Substitutions in a helical minibinder against a DUF1488 family protein

The surface that the binder covers on its target, a DUF1488 family protein from Sphingomonas guangdongensis, consists of short helical stretches and neighboring loops. It mixes small nonpolar patches with polar and charged side chains. The binder, 89 residues long, lays its first two helices against it. All structures and binding effects described here are computed, and none has been measured.

Target sequence: MGENRLTIDPTSVFDNSDERQVEFSGAIDGEPQRFAVRYSVLEALTGTPPNGQAVDAFTVSQHAVTRAALSALVRDTTGDLVVISENDLEQLAASDEGPHAGPQRDGFPKNAADADLSAHPS

Starting binder sequence: SINGMIAAGIQKMVERVQAIEAKYPDIPQALIDAYMDRMDAMSIKALREVREKAGQGASYEELEKIAEQNAKNLQDIVDEFEAKVKAAQ

The predicted pose of the binder on its target:
């Protein structure tokens, strides 16, 4: 089993606003793989919609995106472009918590009252 | 932009972590991940603070100070990382 380290190429990062995602390349065991991270994932990670600053949002959250990318790759090994979605964030939260019924579903420690406290103020 | 300043700050520290990785072999991935997680969390907190303060009418200078403070906090995190890496050699 080889090393499972994903190294993002920062020069490959661009905002594909038509598809509402940031696209980038990373290397896994020296093999290039293309990824896209959905705007909704970046909003979940940063708390604010990207709104023309999606590359900045990606850059600030890039380690979390890397972890989600590895999750997405395990789920989708055949695509030329592996799309990271909110489901991949939920999978990471489930793996970290082990066997307990979490009160939160988005992988961030919030309760339901947070929604009426402007948890998504965008 | 202020978000761009925050992004530039974390990118600079990511590059510094990569330089430390190149200098010292056999750094445990778990240690790297822990410090990268801390930098992500700090920078996401800074982004949220900027958004909140901007919505409250904060001046550009006030928002800029948030980005500057984040950059200082990230430097401290990477300094601590490097010290731990050195101590483990």

Each variant is built on the baseline, the best design up to that point, and is compared with it. Substitutions always refer to the binder.

The first variant carries L47K. In the starting design, L47 on helix 2 rests against the target's T46 and V60. The variant is far less likely to bind, by the model, and no reliable bound arrangement emerges. Threonine's methyl group and valine offer a nonpolar surface, which probably accommodates leucine better than a charged lysine.

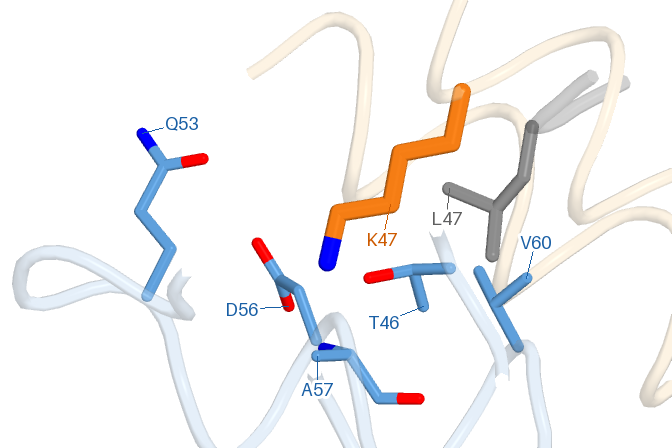
L47K near target T46 and V60, with the old side chain in gray, the new one in orange and target residues in blue. Here and below, any dashes link polar atoms that lie close in one sampled model; the discussion ignores those that don't recur across predictions.

I44M alters the preceding turn of helix 2, where isoleucine lies against the target's L45 and T46. It is expected to hurt greatly, and the binder's placement becomes uncertain. Methionine is also nonpolar, so the difficulty may be shape: a flexible, unbranched chain replaces a compact, branched one.

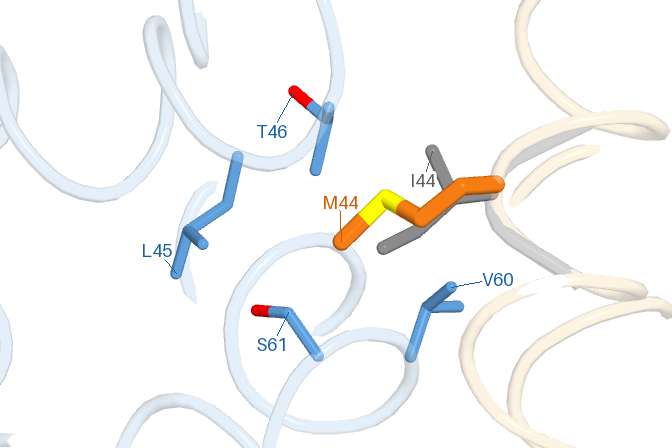
I44M, overlaid on the baseline pose, near target L45 and T46.

On helix 1, E21Y replaces a glutamate that forms a salt bridge with the target's R5. By the score, the variant is far inferior, with no dependable pose. Tyrosine can form hydrogen bonds but lacks the charge that complements arginine, which may account for the loss.

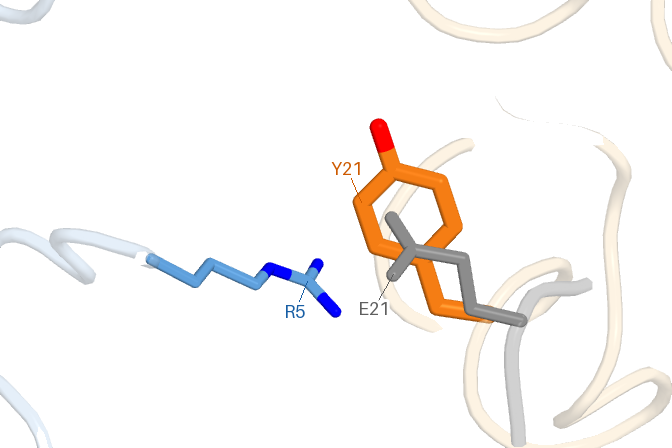
E21Y, overlaid on the baseline pose, near target R5.

S1M changes the binder's first residue, which only grazes the target's Q53 and D56. This substitution is expected to hurt, and the model cannot place the binder with confidence. So faint an original contact explains little, although methionine may be a poor match for these polar neighbors.

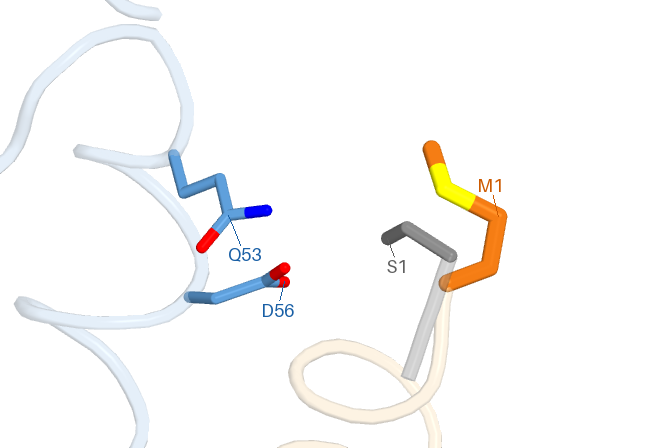
S1M near target Q53 and D56.

N3Y lies at the start of helix 1, where asparagine rests on the target's Q53 and hydrogen-bonds to it. The variant is inferior by the score and has no well-defined pose. A bulky ring probably cannot reproduce the short-range hydrogen bonding of a small amide.

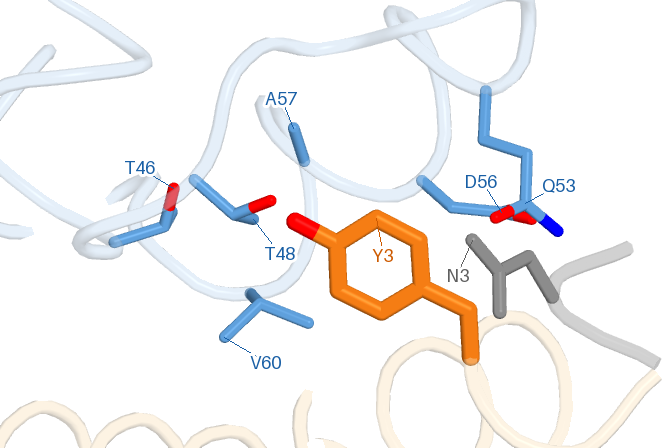
N3Y near target Q53 and D56.

S43D and R51D together put aspartates on helix 2. S43 lightly brushes the target's V60, while R51 lies against the target's T48. The pair is expected to hurt severely, leaving the complex poorly defined. Placing a charge beside valine could be costly, as could shortening the side chain that reaches T48, but the two effects cannot be separated.

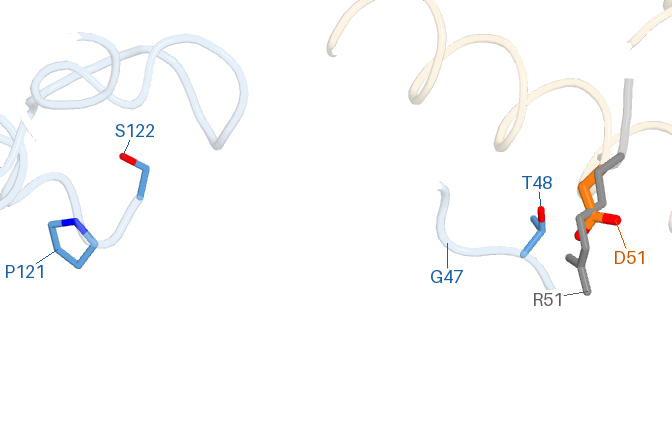
R51D near target G47 and T48.

I44L exchanges the isoleucine touching the target's L45 and T46 for its isomer. By the model, binding becomes much less likely, and no trustworthy pose is found. Leucine matches isoleucine in size and hydrophobicity but branches one carbon farther from the backbone. Taken with I44M, this suggests that the site favors isoleucine's particular shape.

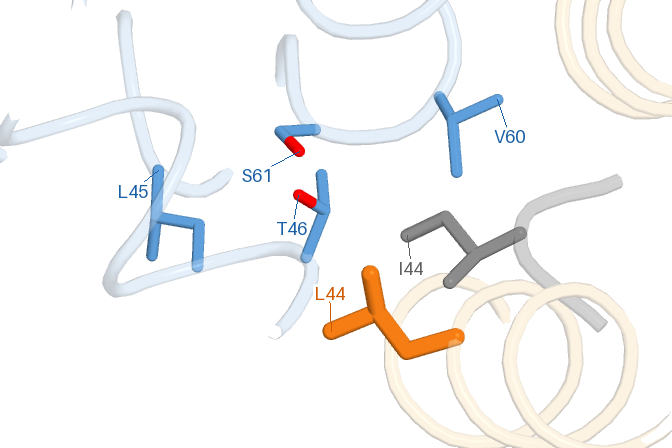
I44L near target L45 and T46.

The next variant combines M5Q and R51Y. M5, on helix 1, has no consistent contact with the target, and R51 touches the target's T48. The variant is superior by the score and becomes the baseline. Q5 likewise makes no lasting contact, whereas Y51 covers both T48 and P49 of the target. The binder shifts, gaining hydrogen bonds from its S1 to target Q53 and from its Q29 to target R5. Aromatic rings often pack well on proline, so tyrosine is a plausible contributor, though neither substitution is tested alone.

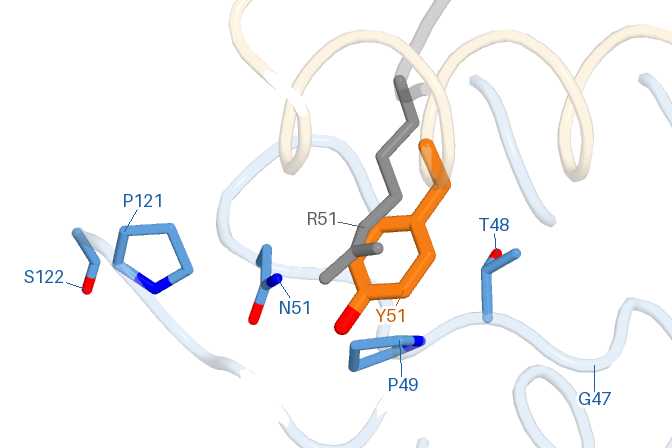
R51Y near target T48 and P49.

On this new baseline, E21L replaces the glutamate that is still paired with the target's R5. It is expected to do considerable harm, and the binder finds no convincing placement. Leucine, like tyrosine, removes the negative charge, so both results suggest that the salt bridge matters in this pose.

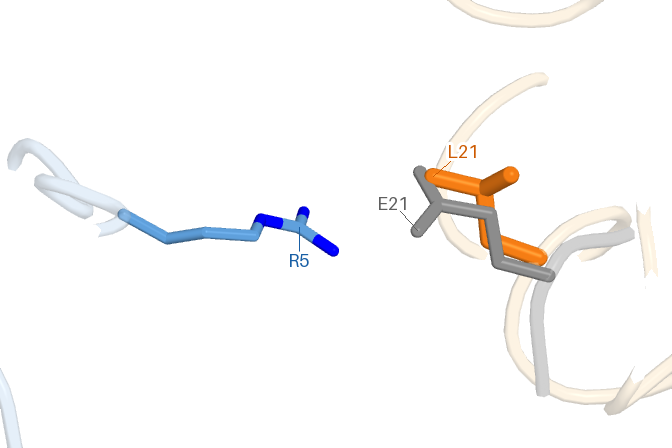
E21L, overlaid on the baseline pose, near target R5.

D33S and L47R alter widely separated parts of helix 2. D33 lies against the target's H63, and L47 against its T46 and V60. The combination is far inferior by the score and yields no reliable complex. Arginine brings charge to the nonpolar patch, as lysine did, but serine also removes a carboxylate beside H63, and either could be responsible.

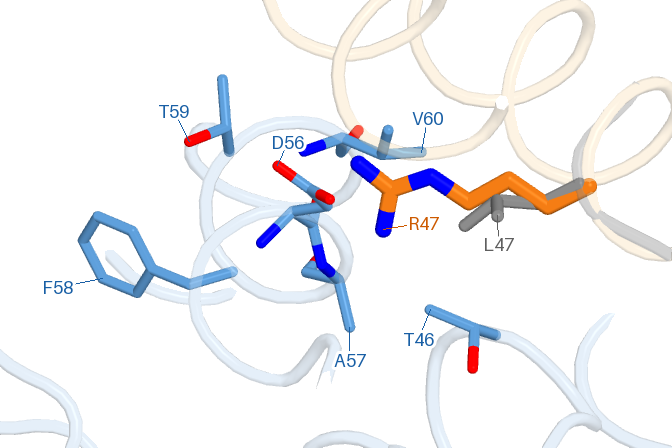
L47R, overlaid on the baseline pose, near target T46 and V60.

S1L is paired with L47Q. In the baseline, S1 hydrogen-bonds to the target's Q53, and L47 contacts the target's T46 and V60. This variant is much less likely to bind, by the model, and its pose is unresolved. It removes a hydroxyl from a polar site and adds an amide to a nonpolar one, and both mismatches may contribute.

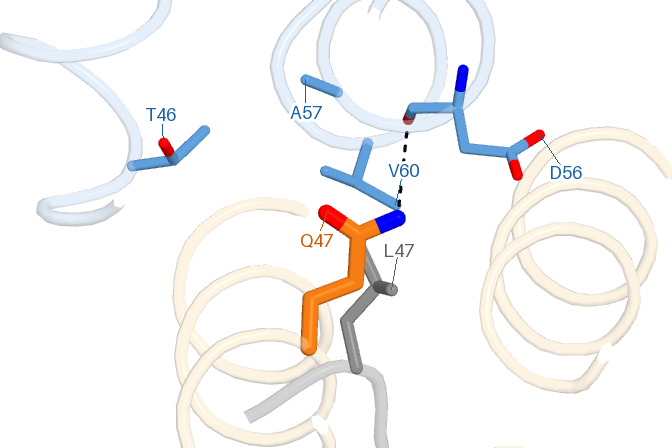
L47Q near target T46 and V60.

Another variant joins I44M with Y51H. I44 now touches the target's T46, and Y51 spans the target's T48 and P49. The pair is expected to hurt. A pose is still predicted, though shifted, with M44 reaching L45, T46 and S61 of the target and H51 keeping T48 but not P49. The binder's L47 loses target V60, and its R48 gains contact with target G47 but loses a hydrogen bond to the backbone of T46. Methionine's wider reach thus comes with losses nearby, although the smaller ring at position 51 may share the blame.

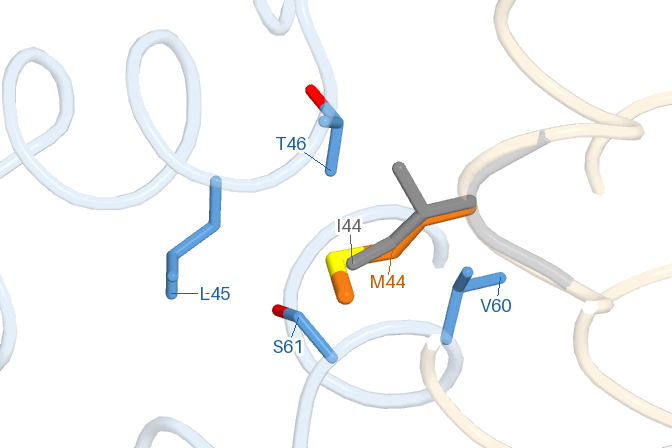
I44M near target L45, T46 and S61, with the earlier binder overlaid on the variant's pose.

L47V and R48E change adjacent residues. L47 sits on the target's T46 and V60, and R48 hydrogen-bonds to the backbone of that same threonine. By the score the variant is greatly inferior, and the model settles on no clear pose. Valine may be too short to span the patch, and glutamate cannot donate a hydrogen bond as arginine does. Their separate costs are unknown.

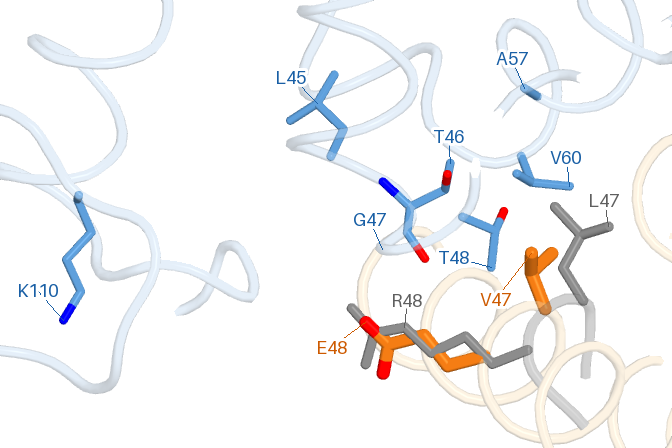
L47V and R48E near target T46, T48 and V60.

M36H replaces a methionine on helix 2 that rests against the target's H63. The variant is more likely to bind, by the model, and is carried forward. H36 keeps that contact, and as the binder shifts, its M39 also meets H63. On helix 1, N3 gains a hydrogen bond to target D56 and Q11 touches target P10. Meanwhile S1 and G4 lose their hydrogen bonds to target Q53 and D56, respectively, and N3 no longer packs against Q53. A polar ring may suit the target's histidine better than methionine does, but the benefit could also come from the repositioning.

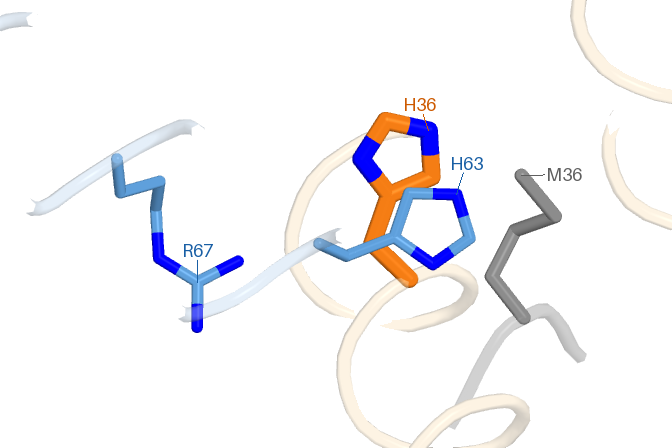
M36H near target H63 and R67.

D40E lengthens an acidic side chain in the middle of helix 2. The aspartate touches the target's S61 and H63, hydrogen-bonding to H63 and to the backbone at H63 and A64. The substitution is expected to help, and the variant becomes the baseline. E40 extends the packing to target V60 and accepts backbone hydrogen bonds from Q62, H63 and A64. The extra methylene probably lets the carboxylate sit better against these amide groups at the start of a target helix.

The pose shifts again. The binder's N3 packs on target Q53 and D56 while giving up its hydrogen bond to D56, G4 regains its own, and Q11 leaves target P10. The salt bridge between binder E21 and target R5 also disappears, so it is evidently not needed in every favorable pose.

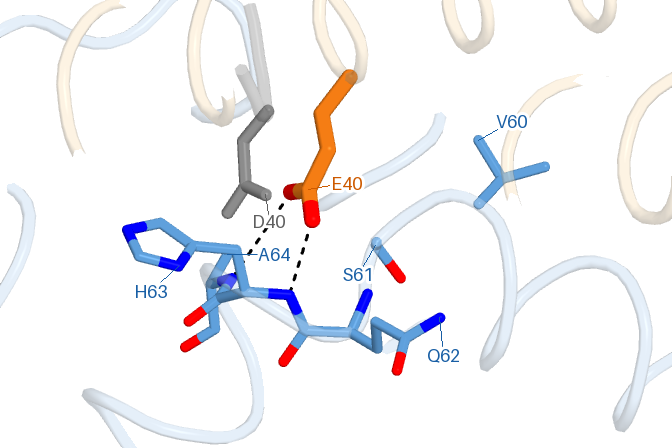
D40E near target V60, S61, Q62, H63 and A64.

L47D puts aspartate in place of the leucine lying on the target's T46 and V60. The model finds this variant far less likely to bind and offers no credible pose. With lysine and aspartate each disfavored alone, the likely problem is the loss of nonpolar packing, whichever charge is introduced.

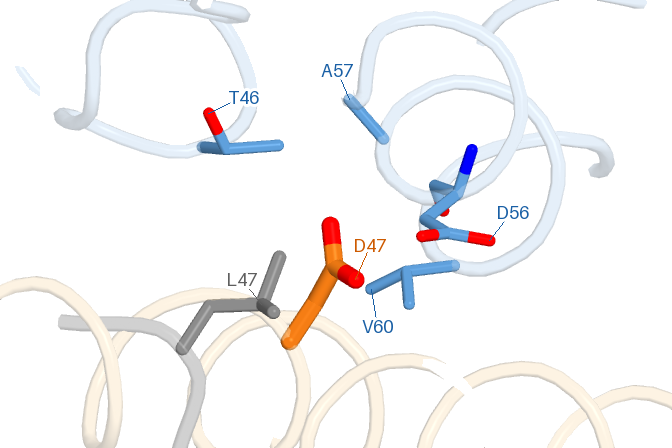
L47D, overlaid on the baseline pose, near target T46 and V60.

D33S, this time alone, replaces the aspartate beside the target's H63. It is expected to hurt badly, and the binder's position is again uncertain. Serine is smaller and uncharged, and probably makes a poorer partner for the histidine. The earlier loss with D33S and L47R therefore cannot be assigned simply to arginine.

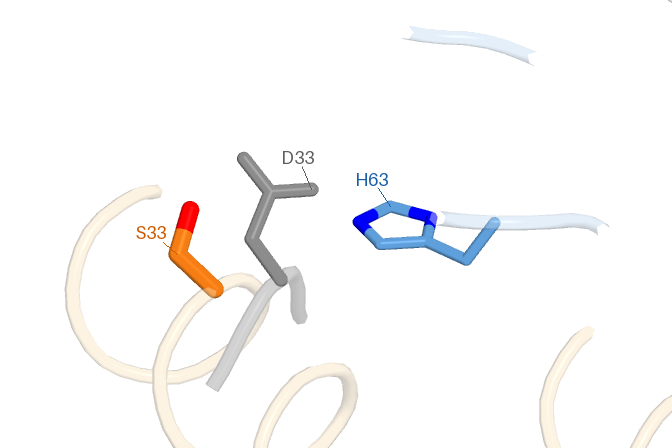
D33S, overlaid on the baseline pose, near target H63.

I10H changes an isoleucine on helix 1 that contacts the target's V60. The variant is superior by the score and is adopted as the baseline. H10 still lies against V60, and with a shift in pose the binder's D37 recovers the salt bridge to target R67 seen in the starting design. The local contacts do not explain the gain, which may arise from how the whole binder is seated.

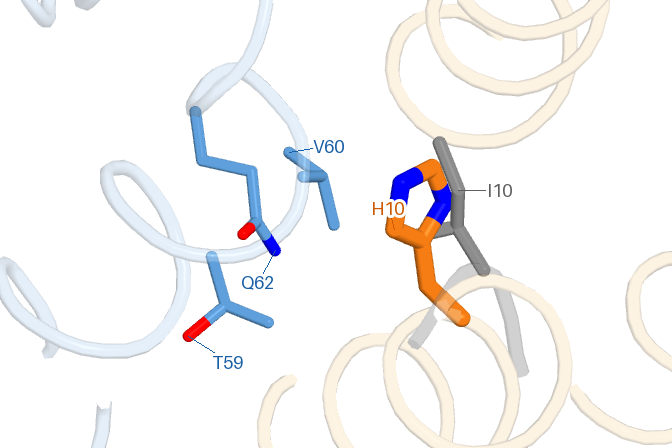
I10H near target T59, V60 and Q62.

The best design overall carries M5Q, I10H, M36H, D40E and R51Y. It is far more likely to bind than the starting design, by the model, and its interface is predicted with confidence.

Final binder sequence: SINGQIAAGHQKMVERVQAIEAKYPDIPQALIDAYHDRMEAMSIKALREVYEKAGQGASYEELEKIAEQNAKNLQDIVDEFEAKVKAAQ

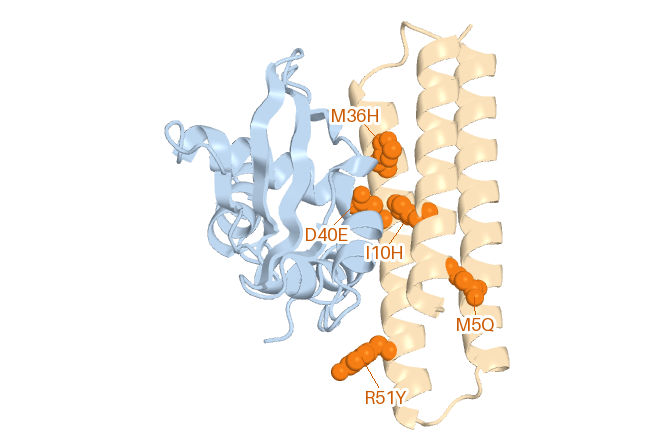
The final complex, with the target in pale blue, the binder in pale orange and the side chains that differ from the start as orange spheres.

For this target, the predictions favor a binder whose second helix combines closely fitted nonpolar residues with well-placed polar ones. The target's T46 and V60 are best served by isoleucine at binder position 44 and leucine at 47. Around the target's H63, the preferred residues are aspartate at 33, histidine at 36 and glutamate at 40, which reaches the backbone of target residues 62 to 64. The binder's D37 pairs with target R67. Arginine at 48 and tyrosine at 51 cover the target from T46 to P49, though the evidence for both comes from paired substitutions.

On the first helix, the predictions favor a small polar residue at position 1, asparagine at 3 near target Q53 and D56, and histidine at 10 against target V60. The binder's G4, A7 and Q11 also contact the target but remain untested. The changes to avoid, by the model, are charge at 47, even conservative replacements at 44, serine at 33, bulky residues at 1 or 3, and loss of the acid at 21 while it pairs with the target's R5.